Scientist: We have an 85-residue minibinder and its target, an inorganic diphosphatase.

The target sequence is MLRTWIGQSVKVVIDRPLGSQHTQHGFTYPVNYGYVPGVPAPDGEDLDAYVLGIDYPLHEFVGVCIAVIHRLDDKDDKLVLAKEGQNFTDEEILTLTAFQEQWFTPVLLRNSSTISAKSVKE

The starting design is GEEEEEEEEESERIKRIVKRLFRAGIREYRADPNMSPDEVFEKVLEAIIREFSGEELEKAIKLFNKAFAAFVAEVMDKLARRRGQ

Backbone model:
Amino acid sequence: MLRTWIGQSVKVVIDRPLGSQHTQHGFTYPVNYGYVPGVPAPDGEDLDAYVLGIDYPLHEFVGVCIAVIHRLDDKDDKLVLAKEGQNFTDEEILTLTAFQEQWFTPVLLRNSSTISAKSVKE
Amino acid sequence: GEEEEEEEEESERIKRIVKRLFRAGIREYRADPNMSPDEVFEKVLEAIIREFSGEELEKAIKLFNKAFAAFVAEVMDKLARRRGQ
């Protein structure tokens, strides 16, 4: 289900622009971060998204979903978006999102990877 | 040297334990719709205090504060989105 986002063009609202700081905790976002309006994640909350490859703050973005971050311990999934035609390795994605994901147990989902493809049928 | 290696090894141990305690708190929060972020903070902090003392405790609290900041940011964002609905 969530893998079906990979490869699609997705519009997101950026509520945490690159460089913004969370006022109560001093936490700074090193990438643009936001959500897909009106589409709940499996946990019943809005589907969040990281935007990679843009070095200036955004308020919205239309891009291609290149991966999904699945968290094993809290069942929270997030999209990873980039400009069409822009590519990132698994390591680059995990490094760029580590500011938040380092405290959880993320697993990166990609589409049609010859090595990382997982059968959804057992 | 040997002193640097021992400090790196201890820091990795402290971080590993803090992550474990934090993740357990997150799982509890997700499972209980009535649990608040303040309750997560208190429960995890209490567990950290049981595990560490002195300088180790100071390091553990700094790591926990960073982890908790990431968690609260997500909670606050989701609450703000609900108000816009």

How does the binder sit?

Colleague: Every structure and outcome here is computed, not measured in an experiment. Binder helices 1 and 3 form the interface. On helix 1, K15, K19, F22, R23 and I26 gather around the target's aromatic pair, W103 and F104, while R30 pairs with target D74. Helix 3 meets target W103 with K66 and A67, then rests A73 against target H22 and F27. Its E74, D77, K78, R81 and R82 form salt bridges across a highly charged, largely acidic surface. This design is our first reference. Each candidate is built on the current reference and replaces it only if predicted to be better.

Scientist: What happens with R30Y and K78E in the binder?

Colleague: That candidate is expected to be a weaker binder, so the reference stays. Binder R30 and K78 normally pair with target D74 and D76, respectively. Removing both positive charges and bringing in an acid probably suits that surface poorly, but the candidate has no reliable placement, and the two effects cannot be separated.

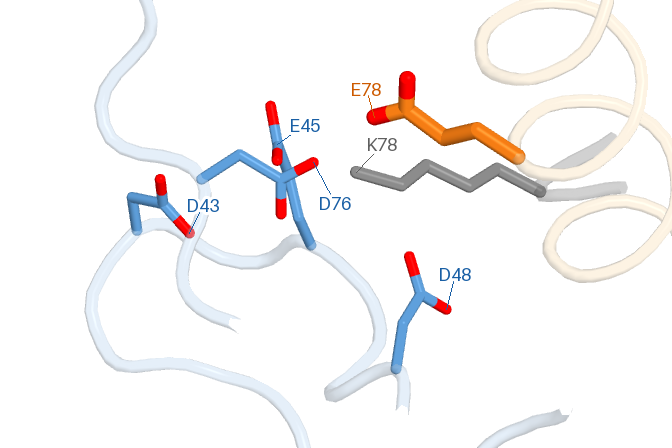
Binder edit K78E is shown with the old side chain in gray, the new one in orange, and target D43, E45, D48 and D76 in blue. Each close-up shows one of several predicted models, with close polar atoms joined by dashes; some don't hold up in repeat predictions, and the text doesn't count them.

Scientist: How about R23L with P37L?

Colleague: Together they are predicted to stabilize the complex, and both enter the reference. Leucine keeps the arginine's contacts with target D73 and F104, though not its hydrogen bonds to the target backbone. Binder K19 and F71 also gain contacts with F104. A nonpolar side chain may suit that aromatic neighbor. Position 37, on helix 2, makes no lasting target contact, but it could contribute through the binder's fold.

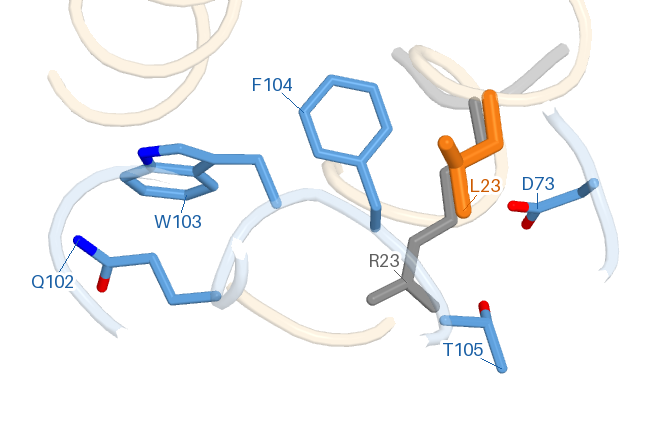
Binder edit R23L appears with target D73, W103 and F104.

Scientist: What does K66E do?

Colleague: Predicted binding is about the same, so K66 stays. Either side chain lies against target W103, which suggests that the carbon stem matters more there than the charged tip.

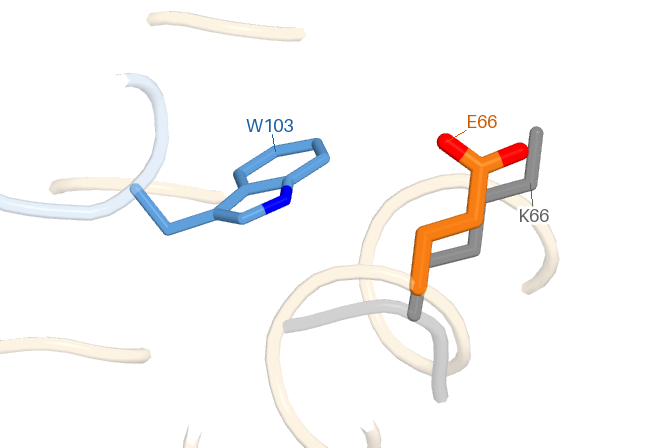
Binder edit K66E is shown beside target W103.

Scientist: And R81N?

Colleague: It is predicted to destabilize the complex and is dropped. Binder R81 forms salt bridges with target D15 and D48 and leans on Y35. Asparagine, shorter and neutral, holds none of these contacts, so reach and positive charge both plausibly matter.

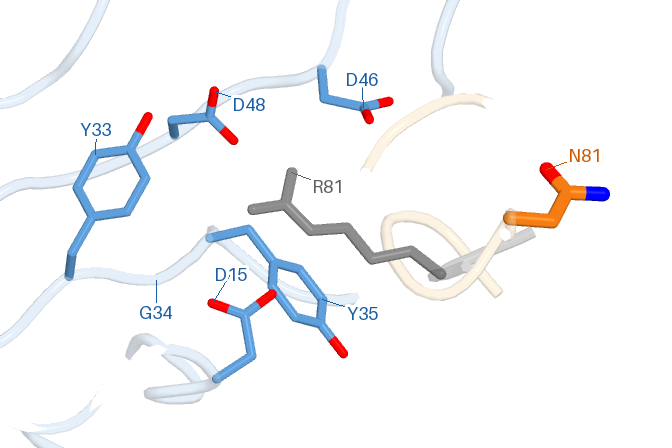
Binder edit R81N appears with target D15, Y35, D46 and D48.

Scientist: What comes of A73K?

Colleague: A far weaker binder is expected, so alanine stays. It fits against the rings of target H22 and F27, where a long, charged lysine may have no room. That is an inference, since no dependable bound arrangement emerges.

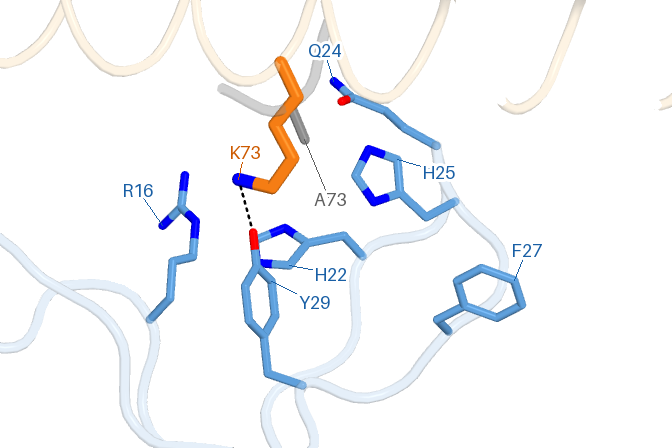
Binder edit A73K is shown with target R16, H22, F27 and Y29.

Scientist: Suppose we combine I26L and A67G.

Colleague: The pair is predicted to destabilize the complex, and neither is kept. Binder I26 only grazes target D74, whereas leucine settles against D74 and F104. Glycine, however, gives up most of alanine's contact with target W103 and may loosen helix 3. That could outweigh the added contacts, though neither edit is tested alone.

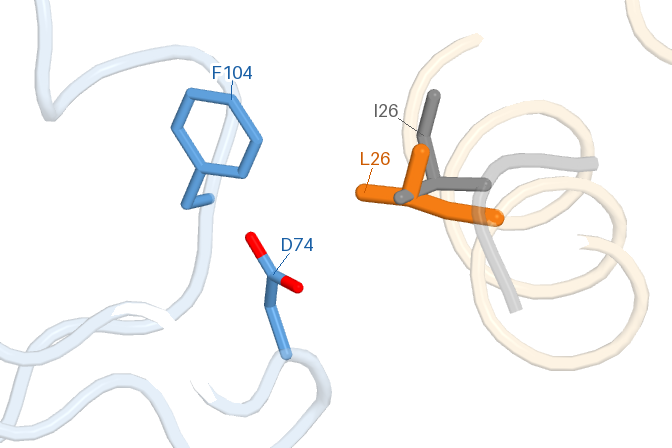
Binder edit I26L appears with target D74 and F104.

Scientist: What about R27Q with E74V?

Colleague: This candidate is expected to be a much weaker binder and is set aside. Its position on the target is uncertain. In the reference, binder R27 hardly reaches target D73, while binder E74 forms salt bridges with target R71 and K78. Losing those bridges is a plausible cause, but R27Q may share the responsibility.

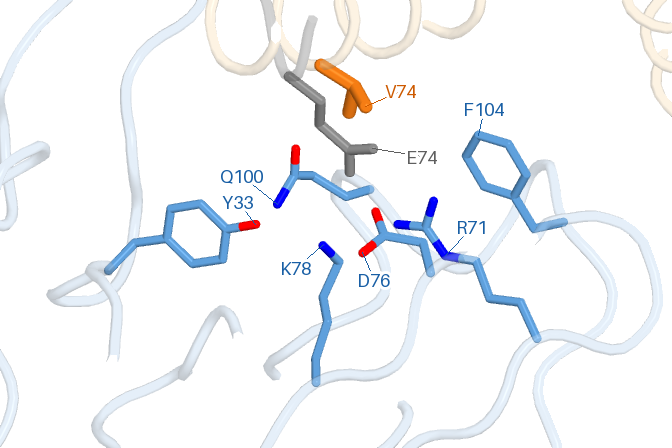
Binder edit E74V is shown with target R71, D76, K78 and Q100.

Scientist: How does A67I fare?

Colleague: It is expected to give a weaker binder, so A67 remains. Isoleucine still touches target W103, but binder F22 and K66 lose their contacts with that ring. The branched side chain probably crowds a site that several residues share.

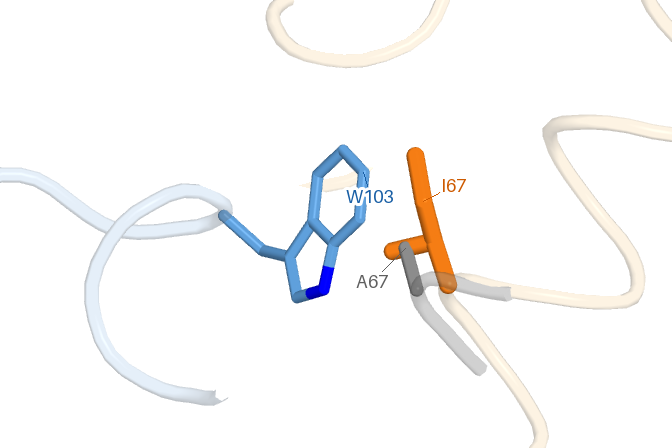
Binder edit A67I appears beside target W103.

Scientist: And F22G?

Colleague: That edit is predicted to destabilize the complex and is not kept. Binder F22 lies against target W103 and F104, and glycine has no side chain to offer them. Binder K15 and K19 also lose hydrogen bonds to target Q102, so removing the ring may unsettle this stretch of helix 1.

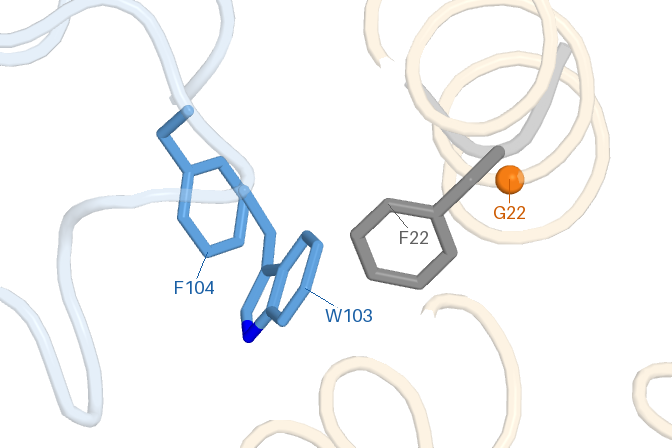
Binder edit F22G is shown with target W103 and F104.

Scientist: What follows from L23Y plus R81M?

Colleague: They are predicted to destabilize the complex severely, leaving the reference in place. Methionine cannot replace arginine's salt bridges to target D15 and D48, and tyrosine may be too bulky for leucine's spot by target D73 and F104. Without a trustworthy bound structure, both explanations remain tentative.

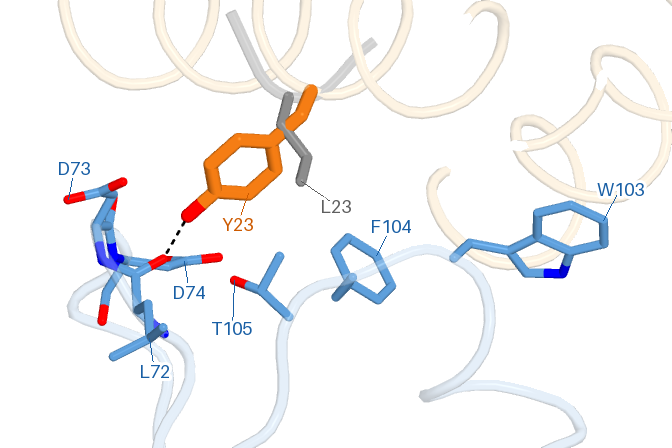
Binder edit L23Y appears with target D73, D74, W103 and F104.

Scientist: And K19Y together with A67W?

Colleague: The result is expected to be a far weaker binder, and both are discarded. Binder K19 hydrogen-bonds to the backbone of target Q102 and F104, while A67 sits against target W103. Two large rings could disrupt that close fit, although the candidate cannot be placed well enough to tell.

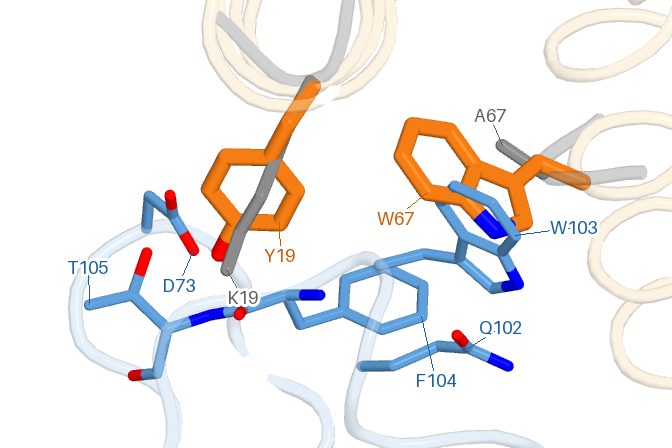
Binder edits K19Y and A67W are laid onto the reference's pose, with target Q102, W103 and F104.

Scientist: What do R27K and D77F do?

Colleague: They leave predicted stability about level, so neither carries forward. Binder position 27 loses its faint touch on target D73. Binder D77 pairs with target R16 but sits near the like charge of target D15, and phenylalanine simply rests against both. Binder K78 also loses a salt bridge to target D48. Gains and losses may cancel.

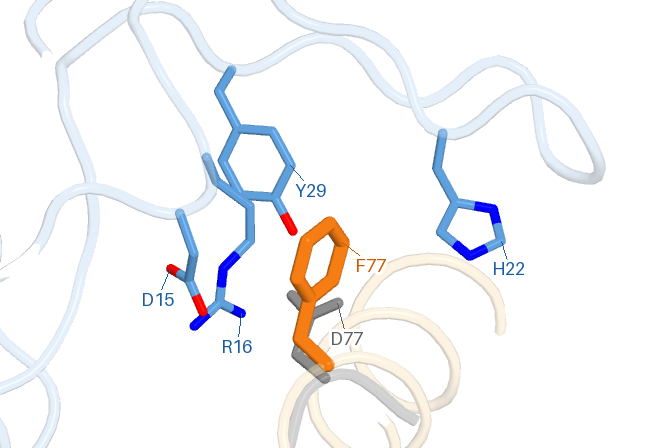
Binder edit D77F is shown with target D15, R16, H22 and Y29.

Scientist: What about D77A alone?

Colleague: This candidate is expected to be a stronger binder and becomes the reference. Alanine only brushes target D15 and R16, giving up the salt bridge but also the repulsion. Phenylalanine removes the charge too, with no net gain alongside R27K, so alanine's small size or preference for helices may be part of the benefit.

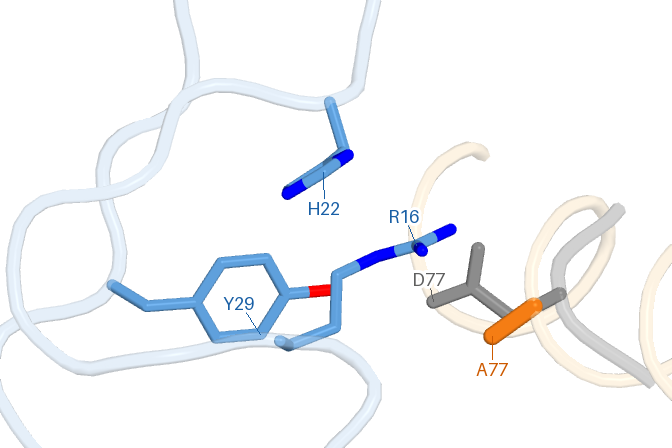
Binder edit D77A appears with target R16, H22 and Y29.

Scientist: How do A70P and A73S fare together?

Colleague: They are predicted to stabilize the complex, and both join the reference. Each alanine touches target F27. Proline keeps that contact and adds target Q100, while serine instead hydrogen-bonds to target R16 and Y29. Binder E74 loses its bridge to target R71, but also moves away from target D74. Serine's small hydroxyl may fit where lysine seemingly cannot, and proline, usually awkward within a helix, may alter how helix 3 lies. Neither can be credited separately.

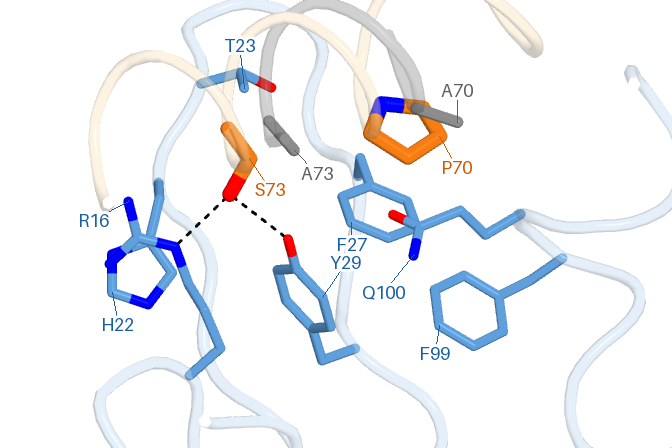
Binder edits A73S and A70P are shown with target R16, F27, Y29 and Q100.

Scientist: What happens with K15H and F68H?

Colleague: A weaker binder is expected, so the reference holds. Histidine 15 retains lysine's hydrogen bond to target Q102 and contact with W103. Position 68, previously without a lasting partner, now meets target H25. Binder K66 slips off target W103, but the contacts do not clearly explain the result.

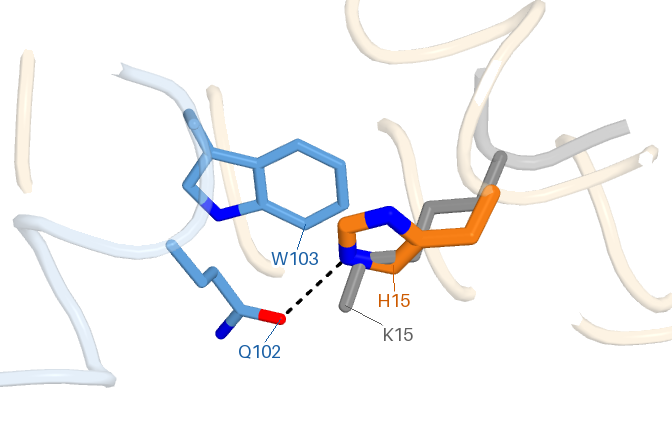
Binder edit K15H appears with target Q102 and W103.

Scientist: What does K66E do on this reference?

Colleague: It is expected to bind about equally well, and lysine is retained. Glutamate now only skims target W103, so close contact from this position seems dispensable.

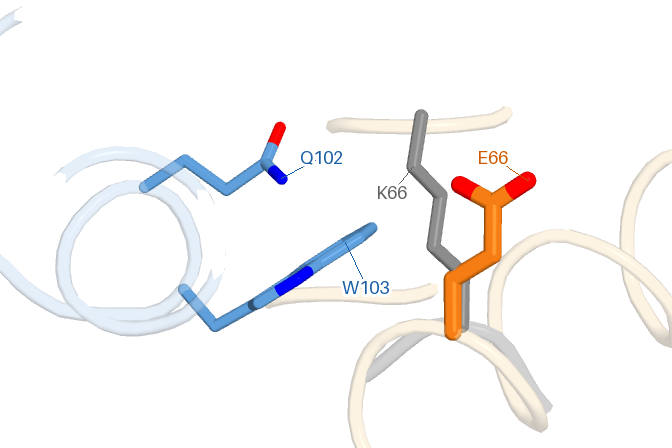
Binder edit K66E is shown with target Q102 and W103.

Scientist: And L23V?

Colleague: Predicted stability is essentially unchanged, so leucine stays. Valine touches the same target residues, D73 and F104, while binder F22 gains contact with F104 and binder R30 pairs with target D76. Either modest nonpolar side chain appears to serve.

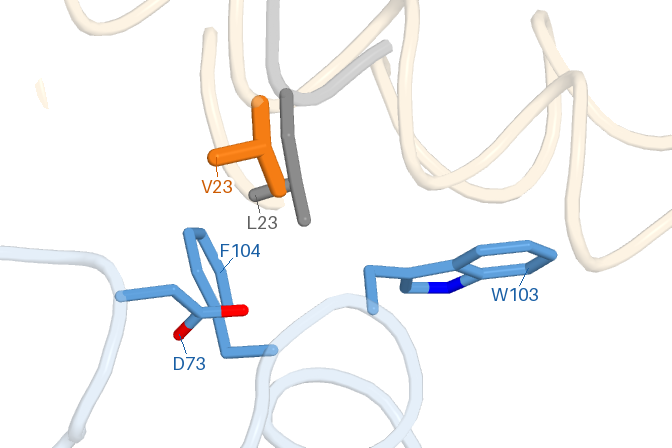
Binder edit L23V appears with target D73, W103 and F104.

Scientist: How about F22H with K66R?

Colleague: The candidate is expected to be neither a stronger nor a weaker binder, and is not adopted. Both new side chains touch target W103 more lightly than the old ones, and arginine just reaches target Q102. Unlike glycine, histidine keeps a ring at binder position 22, which may be enough.

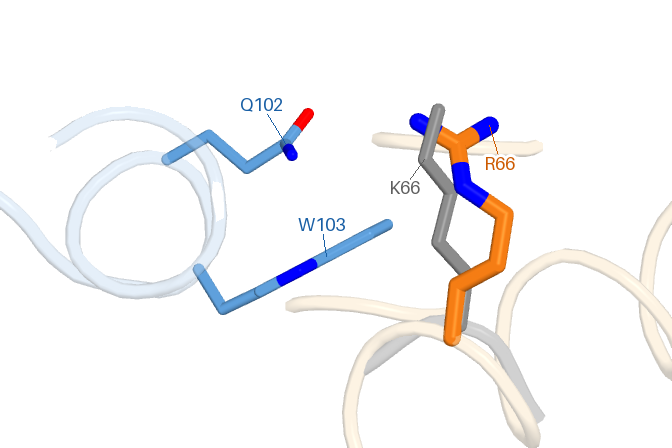
Binder edit K66R is shown with target Q102 and W103.

Scientist: What comes of R30K and E42M?

Colleague: These edits are predicted to destabilize the complex and are left out. Lysine preserves the salt bridge to target D74 and avoids arginine's closeness to target R71. Binder position 42, on helix 2, has no consistent target contact either way. The contacts leave this outcome unexplained.

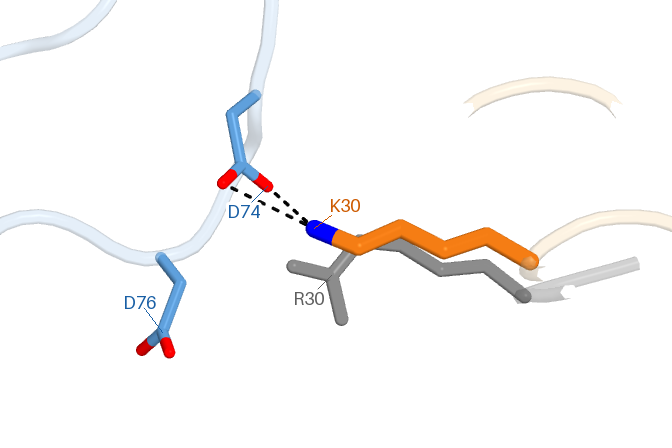
Binder edit R30K appears with target D74 and D76.

Scientist: Which design is best overall?

Colleague: The one carrying R23L, P37L, A70P, A73S and D77A. It is expected to be a far stronger binder than the start, and its interface is predicted with confidence.

Its sequence is GEEEEEEEEESERIKRIVKRLFLAGIREYRADPNMSLDEVFEKVLEAIIREFSGEELEKAIKLFNKAFAPFVSEVMAKLARRRGQ

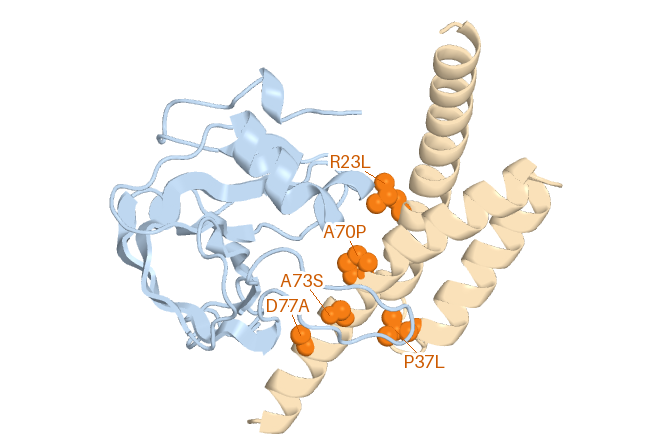
The whole final complex is shown with the target in pale blue, the binder in pale orange, and side chains that differ from the start as orange spheres.

Scientist: So what does this target want from a binder?

Colleague: The predictions favor a close fit around target W103 and F104. On the binder, that means K15 and K19 for packing and hydrogen bonds, a ring at 22, leucine or valine at 23, and alanine at 67. Position 66 tolerates either charge.

Toward the target's acids, they favor keeping positive side chains: binder R30 by target D74, binder K78 by target D48 and D76, and binder R81 by target D15, D46 and D48. The case is clearest for R81, which has an edit of its own. Binder E74, paired with target K78, also seems worth keeping. Near target R16, F27 and Y29, compact binder residues do best, namely proline at 70 together with serine at 73, and alanine at 77.

The predictions argue against bulk at 67, lysine at 73, glycine at 22 and removing the positive charges that face the acids. They also suggest judging a salt bridge by its surroundings, since the binder does better without the one at 77, where its acid lies beside one of the target's.